# Mutating an antibody Fv against RlpA

The target is the endolytic peptidoglycan transglycosylase RlpA from Alphaproteobacteria.

Target sequence: MNFKIRMAMLAVATTGLFSITAMEAQAARCGGASWYALTSRTASGERMNPAGLTAAHKTLPLGTKVKVTNQRNGKSLVVRINDRGPFIKGRVLDLSKGAAQRLGFVGAGHTNVCFTPL

Starting Fv, with VH and VL each numbered sequentially: VH: QVQLVQSGAEVKKPGSSVKVSCKASGYTFTSSEFSWVRQAPGQGLEYLGYIFVDTVFTNYNDKFKGRVTITADKSTSTAYMELSSLRSEDTAVYYCARESTNVDHEKEQVWGQGTMVTVSS VL: DVVMTQSPLSLPVTLGQPASISCRSSQSLLYRPGDNMLYWFQQRPGQSPRRLIYKASKRDSGVPDRFSGSGSGTDFTLKISRVEAEDVGVYYCMQGLKLPYTFGQGTKLEIK

In silico complex, binder last:
């Protein structure tokens, strides 16, 4: 329910207040990212593939591609949103293990990222 | 210095609504998660919900069955919690708390001073 | 909801002595190996809560090192190595893994 309401509110904001929503969608979003070790099904219905290049986000449409930059080391990667979350405190993005490996933060478990929808 | 200043105490009748404000200073407002927690007199802490300001993502404790609405106003750096259909058991101190969505600042949780809401019949 | 159970609920302590508070959750708080979504708060009389420990064992800024957190999965402990007069208050654990986040009942620490 919350995802559908948030998605609908975002879509309505985009339709009715395009310039504000577009500015938010165009601006880099930044915050703490983690990675998850689970192999359960995602919100998109696909099985979580740890070697894949995917991410969970609270509100971005499933299927959205985002360029993610690890602020600690400058590495970048394009991932596809296929899940909802993270719901743990203080995190804005949750990456597959494979994506976290490419971004260089598996050992740390978390990092600051900035990401932009493509 | 990072501070959260909440609106003043309120006395409300059953069936009405209350909206508590939480004004933040000293940080980037959009990199914030605001939590709302209440404490009835002589009781423990109860989590109401939160908002991630950047995404306008909220989540609520289902115990309140849609009576809680949490919002944020970026232009005034203020988070809000509104509780509707007030009952006497909603009498409590309501706290806001903020933590950064920046991992380098995760050690710095801040609480507001609390807002007493009294619901009297 | 995840149930958080603290013990003891009342903890009289002699000044300068150690104190230990237990918190048990009805389900594991492990998000991934090494990451437990367990938090400890202090509420001094008449004050707002203050977070002491996040992710089971990490101290918040400005929290004295006499406070330490430990445990994993379902069993967690807050320790105060030498209780000071300013430590009087109620201590809460909280789980931050599953919504809604939930607190323990609180442990009232007092100087005897």
């Amino acid at each position: 329910m919350n995802f559908k309401i948030r998605m609908a509110m975002l879509a309505v904001a985009t339709t009715g207040l395009f310039s504000i929503t577009a500015m938010e969608a165009q601006a880099a979003r930044c915050g703490g990212a983690s990675w998850y070790a689970l192999t359960s099904r995602t919100a998109s219905g696909e099985r979580m593939n740890p070697a894949g290049l995917t991410a969970a986000h609270k509100t971005l449409p499933l299927g959205t591609k985002v360029k993610v930059t690890n602020q600690r080391n400058g590495k970048s990667l394009v991932v596809r949103i296929n899940d909802r979350g993270p719901f743990i405190k203080g995190r804005v993005l949750d990456l597959s293990k494979g994506a976290a490996q490419r971004l260089g933060f598996v050992g740390a478990g978390h990092t600051n990222v900035c990401f932009t929808p493509l | 210095q990072v501070q959260l200043v909440q609106s003043g105490a309120e006395v409300k009748k059953p069936g009405s609504s209350v909206k508590v404000s939480c004004k933040a200073s000293g940080y980037t407002f959009t990199s914030s998660e605001f939590s709302w927690v209440r404490q009835a007199p002589g009781q423990g802490l109860e989590y109401l919900g939160y908002i991630f300001v950047d995404t306008v993502f909220t989540n609520y404790n289902d115990k309140f069955k849609g009576r809680v609405t949490i919002t944020a106003d970026k232009s005034t750096s203020t988070a809000y919690m509104e509780l509707s259909s007030l009952r006497s058991e909603d009498t409590a101190v309501y706290y806001c708390a903020r933590e950064s969505t920046n991992v380098d600042h995760e050690k710095e949780q801040v609480w507001g001073q609390g807002t007493m809401v009294t619901v009297s019949s | 909801d995840v149930v958080m159970t603290q013990s003891p609920l009342s903890l009289p302590v002699t000044l300068g002595q150690p104190a230990s508070i237990s918190c048990r959750s009805s389900q594991s708080l492990l998000y991934r190996p090494g990451d437990n979504m367990l938090y400890w708060f202090q509420q001094r009389p008449g004050q707002s809560p203050r977070r002491l420990i996040y992710k089971a064992s990490k101290r918040d800024s400005g929290v004295p090192d006499r406070f330490s957190g430990s445990g994993s999965g379902t069993d967690f402990t807050l320790k105060i190595s030498r209780v000071e007069a300013e430590d009087v208050g109620v201590y809460y654990c909280m789980q931050g893994l599953k919504l809604p986040y939930t607190f323990g009942q609180g442990t009232k620490l007092e100087i005897k």

All structures and changes in binding described here are predicted by computation, and none has been measured.

Round 1. VH N102Y with VL R32H is predicted to diminish binding, so the starting design remains the parent. In that design, VH Asn102 in CDR-H3 hydrogen-bonds to target Asn112, while VL Arg32 in CDR-L1 lies against target Trp35 and Gly109 and bonds to their backbones. The variant cannot be placed reliably on RlpA. Its rings may fit these polar contacts poorly, but neither mutation can be blamed individually.

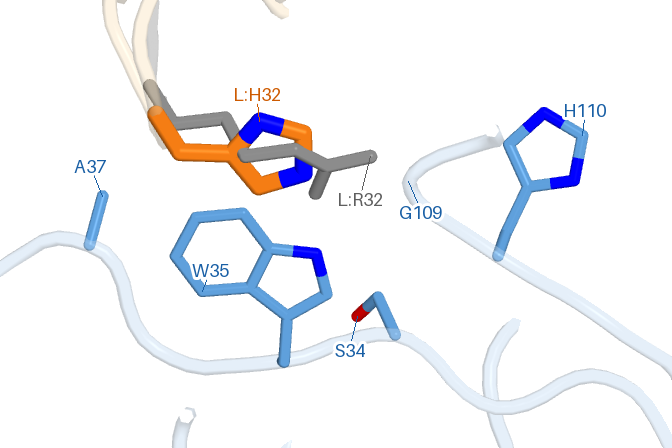
VL R32H near target Trp35, Gly109 and His110, with the old side chain in gray, the new one in orange and target residues in blue. Here and below, any dashes link polar atoms that lie close in one sampled model; the description keeps to bonds found in a majority of the models.

Round 2. The VH E33Y/F52Y variant is expected to be a much weaker binder and is dropped. VH Glu33 in CDR-H1 normally forms a salt bridge with target Lys89 and a hydrogen bond to the Gly90 backbone. VH Phe52 in CDR-H2 rests against target Lys58, Arg91 and Val92. No dependable model of the variant emerges, though removing the charge opposite the target's Lys89 is a plausible cost.

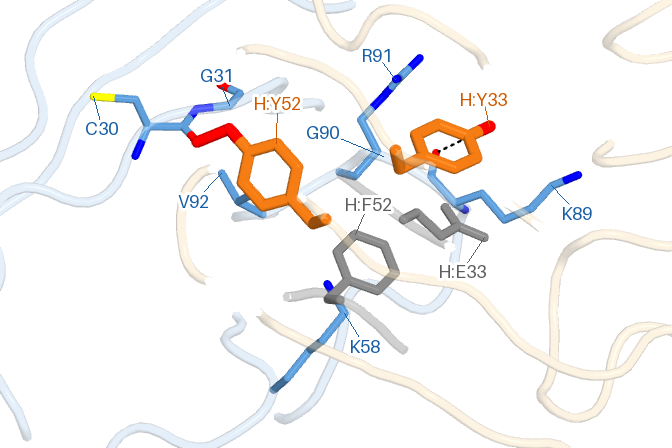
VH E33Y/F52Y with target Lys58, Lys89, Gly90, Arg91 and Val92.

Round 3. Combining VH S35R with VL Y31I sharply diminishes predicted binding, and the parent stands. VH Ser35 hydrogen-bonds to target Lys89, and VL Tyr31 contacts target Ile88 while bonding to Asp94. The new arrangement is uncertain. Chemistry suggests trouble at both sites, since arginine would bring positive charge toward a lysine and isoleucine has no hydroxyl to offer an aspartate.

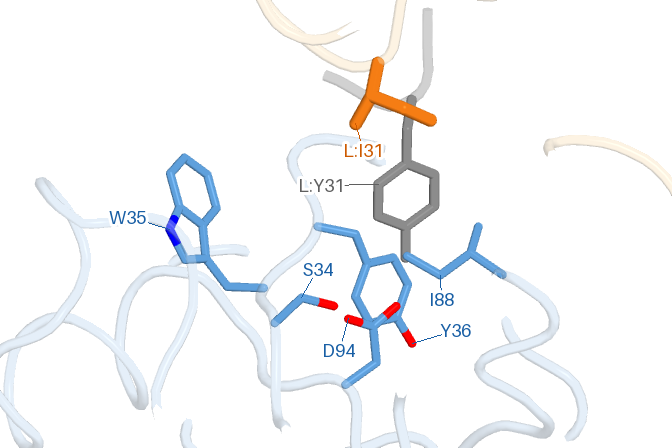
VL Y31I, laid onto the parent's pose, near target Tyr36, Ile88 and Asp94.

Round 4. VH V103Q alone is predicted to diminish binding greatly and is discarded. This CDR-H3 valine nestles against target Gly32, His110, Thr111 and Asn112, and its backbone hydrogen-bonds to that asparagine. Glutamine yields no trustworthy complex to inspect, but a longer, polar side chain probably suits this spot less well than a compact hydrophobic one.

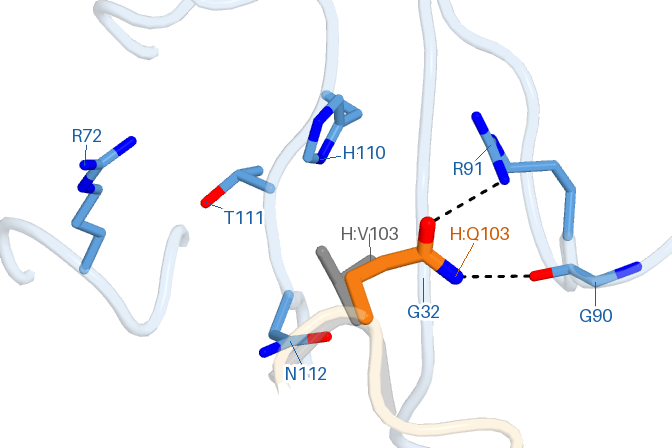
VH V103Q among target Gly32, His110, Thr111 and Asn112.

Round 5. VH T55S is predicted to boost binding, and the variant becomes the parent. In CDR-H2, threonine only grazes target Arg29, His57 and Thr59, and serine just as lightly brushes Arg29, Lys58 and Thr59. Elsewhere, VH Glu33 settles against target Lys89, while VH Phe52 loses its packing with target Arg91. Removing a methyl group may let the loop sit differently, but the contacts give no clear explanation.

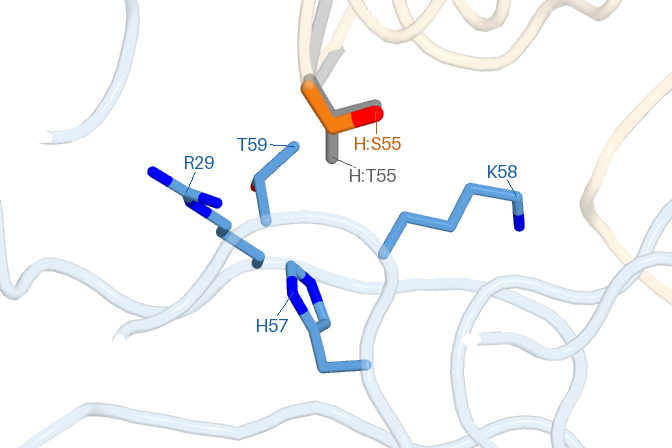
VH T55S beside target Arg29, His57, Lys58 and Thr59.

Round 6. With VH E33Y/F57Y, the Fv is expected to be a far weaker binder, so neither mutation is kept. VH Tyr33 lies against target Lys89 and Gly90 but lacks glutamate's salt bridge and hydrogen bond. In CDR-H2, Phe57 reaches target Lys58, Thr59 and Phe87, whereas Tyr57 retains only Lys58. Target Lys89 also loses its bond to VH Ser35 and ends up near the positive VL Arg51, and some CDR-H3 packing disappears. Either mutation could contribute to this broad disturbance.

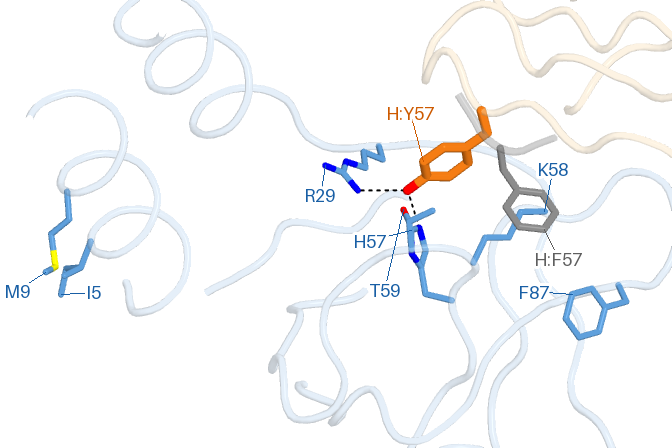
VH F57Y with target Lys58, Thr59 and Phe87.

Round 7. Predicted binding falls steeply with VH E33S, leaving the parent in place. The glutamate presses against target Lys89, pairs with its charge and bonds to the target's Gly90 backbone. Serine is short and neutral, so it is unlikely to do the same, although its position cannot be modelled with confidence. Because this mutation comes alone, it shows that the predictions depend heavily on VH Glu33 itself.

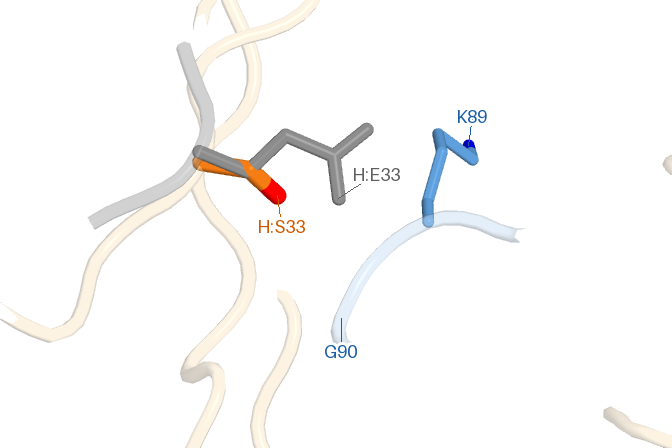
VH E33S next to target Lys89 and Gly90.

Round 8. VH T101L is expected to give a weaker binder and is set aside. The backbone of this CDR-H3 residue still hydrogen-bonds to that of target Gly32, and contact with target Gly90 persists, but packing against Val92 is lost. VH Glu33, Phe52 and Phe57 also give up some packing, even as CDR-L3 gains contacts with target Lys89. The larger leucine seems to shift the VH loops out of their fit.

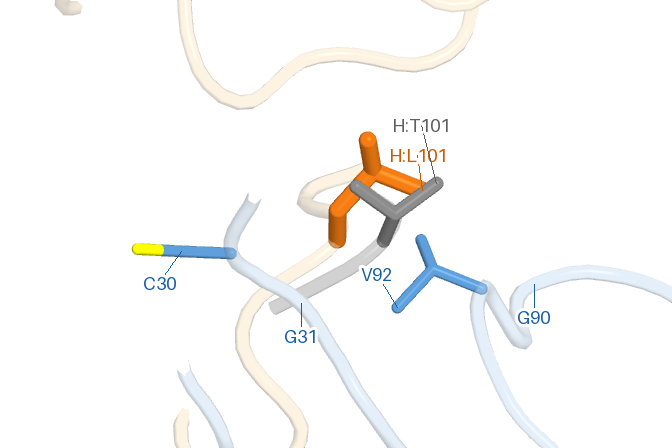
VH T101L near target Gly31, Gly90 and Val92.

Round 9. VL R32N/L99P is expected to make a stronger binder, and both mutations pass into the parent. VL Asn32 stays against target Trp35 and Gly109, keeping arginine's hydrogen bond to the Gly109 backbone but not the one to Trp35. In CDR-L3, Pro99 takes over leucine's contact with target Phe87. Target Lys89 loses packing with VH Glu33 but gains it with VL Met94, and its backbone now bonds to VL Gly96 and Tyr101. Proline may steady this loop, but its share is not isolated, and the same lysine contacts appear in round 8 without a net benefit.

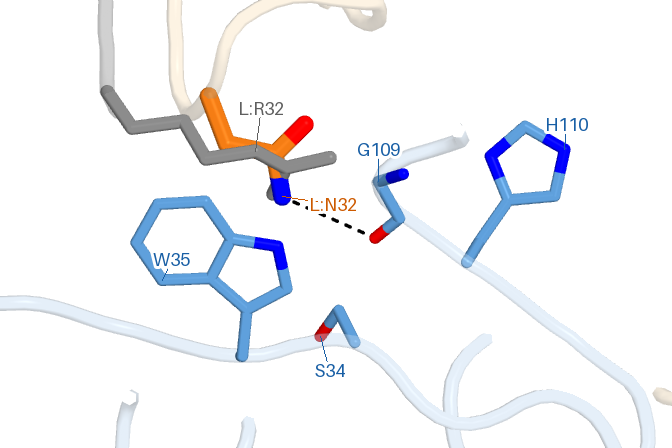
VL R32N beside target Trp35, Gly109 and His110.

Round 10. Together, VH E99D and VL D35E are predicted to boost binding, and the pair is carried forward. In CDR-H3, the shorter Asp99 keeps the salt bridge to target Lys89 while giving up glutamate's packing against it. In CDR-L1, the longer Glu35 preserves the salt bridge to target Arg91 and the hydrogen bond to His110, and now also leans on that histidine. With the charges unchanged, the gain probably reflects better reach at one or both sites.

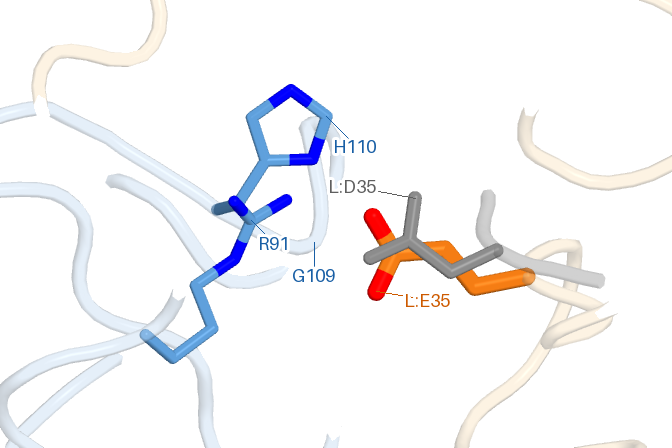
VL D35E with target Arg91, Gly109 and His110.

Round 11. VL L97V leaves predicted binding about the same, so the parent keeps leucine. Either side chain at this CDR-L3 position only skims target Phe87 and Ile88. Shortening a hydrophobic residue this loosely engaged apparently costs little and offers little.

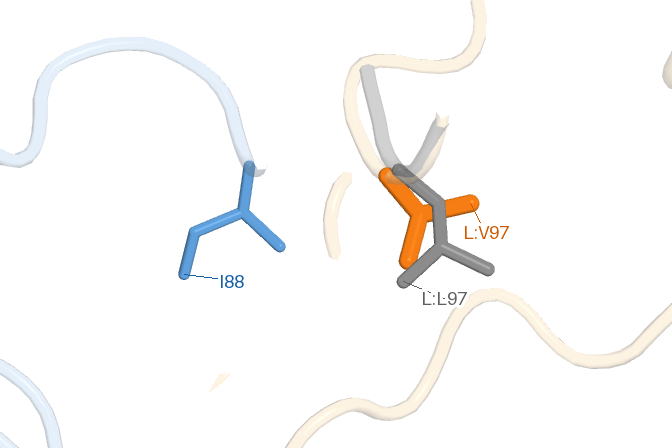
VL L97V near target Ile88.

Round 12. Pairing VH E33Y with VL P33M is predicted to diminish binding, and the parent is retained. VL Met33 rests on target Trp35 as proline does. VH Tyr33 touches target Lys89 and Gly90 and this time hydrogen-bonds to both, yet it cannot form a salt bridge. As in round 6, the lysine loses its bond to VH Ser35 and lies near VL Arg51. The recurrence suggests that a neutral hydrogen bond is a poor substitute for the acid, although methionine's effect cannot be separated.

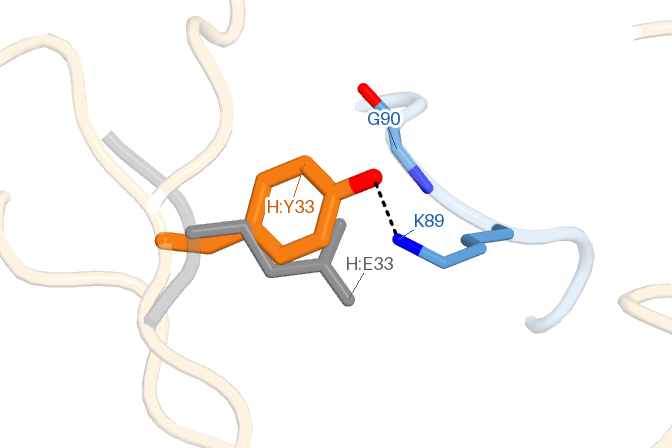
VH E33Y beside target Lys89 and Gly90.

Round 13. A much weaker binder is expected from VL Y31F/G96D, which goes no further. In the parent, VL Tyr31 sits among target Ser34, Tyr36, Ile88 and Asp94 and hydrogen-bonds to the aspartate, while VL Gly96 bonds backbone to backbone with target Lys89. The variant's placement is unresolved. Phenylalanine lacks the hydroxyl, and aspartate may crowd a site where glycine allows a close approach, so either could be responsible.

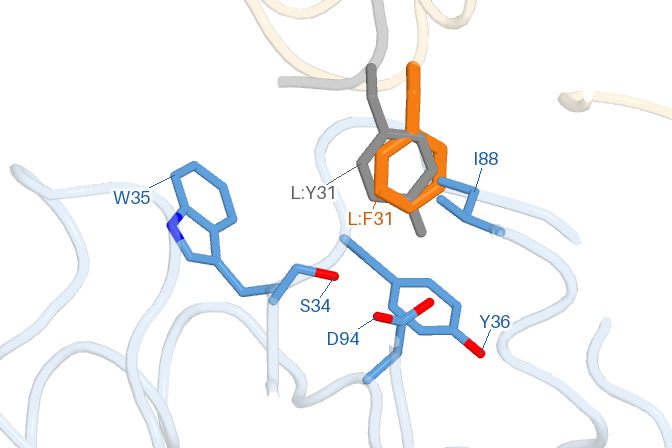
VL Y31F among target Ser34, Tyr36, Ile88 and Asp94.

Round 14. VH T101V makes no appreciable difference to predicted binding, and threonine stays. Valine preserves the backbone bond to target Gly32 and the packing with Val92, and adds contact with target Gly31. Set beside the leucine of round 8, this suggests that a small side chain branched close to the backbone matters more here than threonine's hydroxyl.

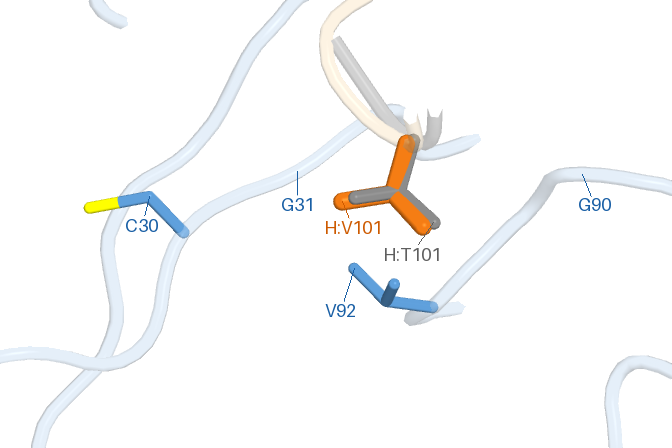
VH T101V with target Gly31, Gly90 and Val92.

Round 15. VH F52V is predicted to diminish binding and is not adopted. The phenylalanine ring spreads across target Lys58, Gly90, Arg91 and Val92, whereas valine makes no lasting contact with RlpA. Hydrophobic character alone appears insufficient, as the side chain must also be large enough to reach these target loops.

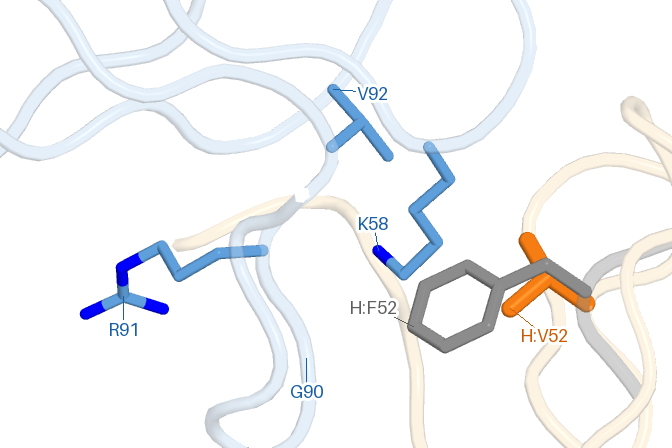
VH F52V near target Lys58, Gly90, Arg91 and Val92.

Round 16. The VH V56G variant is expected to bind about as well as the parent, which remains unchanged. Neither valine nor glycine at this CDR-H2 position touches the target consistently. That probably explains why the side chain is dispensable, even though the neighbouring VH Phe57 lies in the interface.

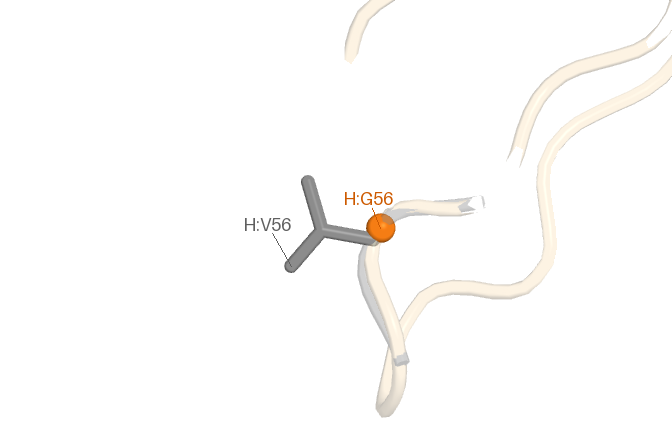
VH V56G, with no target residue close enough to be drawn.

The best design overall is the parent established in round 10, carrying VH T55S/E99D and VL R32N/D35E/L99P. It is expected to be a much stronger binder than the starting Fv, and its interface is modelled with confidence.

Final Fv: VH: QVQLVQSGAEVKKPGSSVKVSCKASGYTFTSSEFSWVRQAPGQGLEYLGYIFVDSVFTNYNDKFKGRVTITADKSTSTAYMELSSLRSEDTAVYYCARDSTNVDHEKEQVWGQGTMVTVSS VL: DVVMTQSPLSLPVTLGQPASISCRSSQSLLYNPGENMLYWFQQRPGQSPRRLIYKASKRDSGVPDRFSGSGSGTDFTLKISRVEAEDVGVYYCMQGLKPPYTFGQGTKLEIK

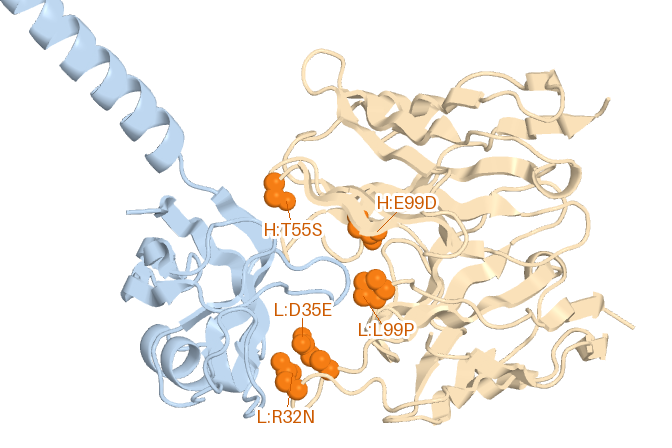
The whole final complex, with the target in pale blue, the Fv in pale orange and side chains that differ from the start as orange spheres.

The predictions favor a binder that surrounds target Lys89 with complementary chemistry. VH Glu33 and Asp99 supply negative charge, VH Ser35 adds a hydrogen bond, VL Met94 provides packing, and VL Gly96 and Tyr101 hold the lysine's backbone. Of these, VH Glu33 has the most direct support. Acids at VL 35 and VH 106 likewise meet the nearby target Arg91.

Around this charged centre, the models favor side chains sized to their sites. These include a broad aromatic ring at VH 52, threonine or valine at VH 101, and a compact hydrophobic residue at VH 103. VH Phe57, VH Asn102 and VL Tyr31 look worth preserving, and VL Asn32, Glu35 and Pro99 worth including, though all are judged only through paired mutations. Serine is favored at VH 55 for unclear reasons, while VH 56 and VL 97 tolerate the smaller residues tried.

The clearest things to avoid, by these predictions, are neutralizing VH Glu33, shrinking VH Phe52, and placing leucine at VH 101 or glutamine at VH 103. The paired results also argue, less directly, against adding bulk or positive charge beside target Lys89 and against removing the hydroxyl that meets target Asp94.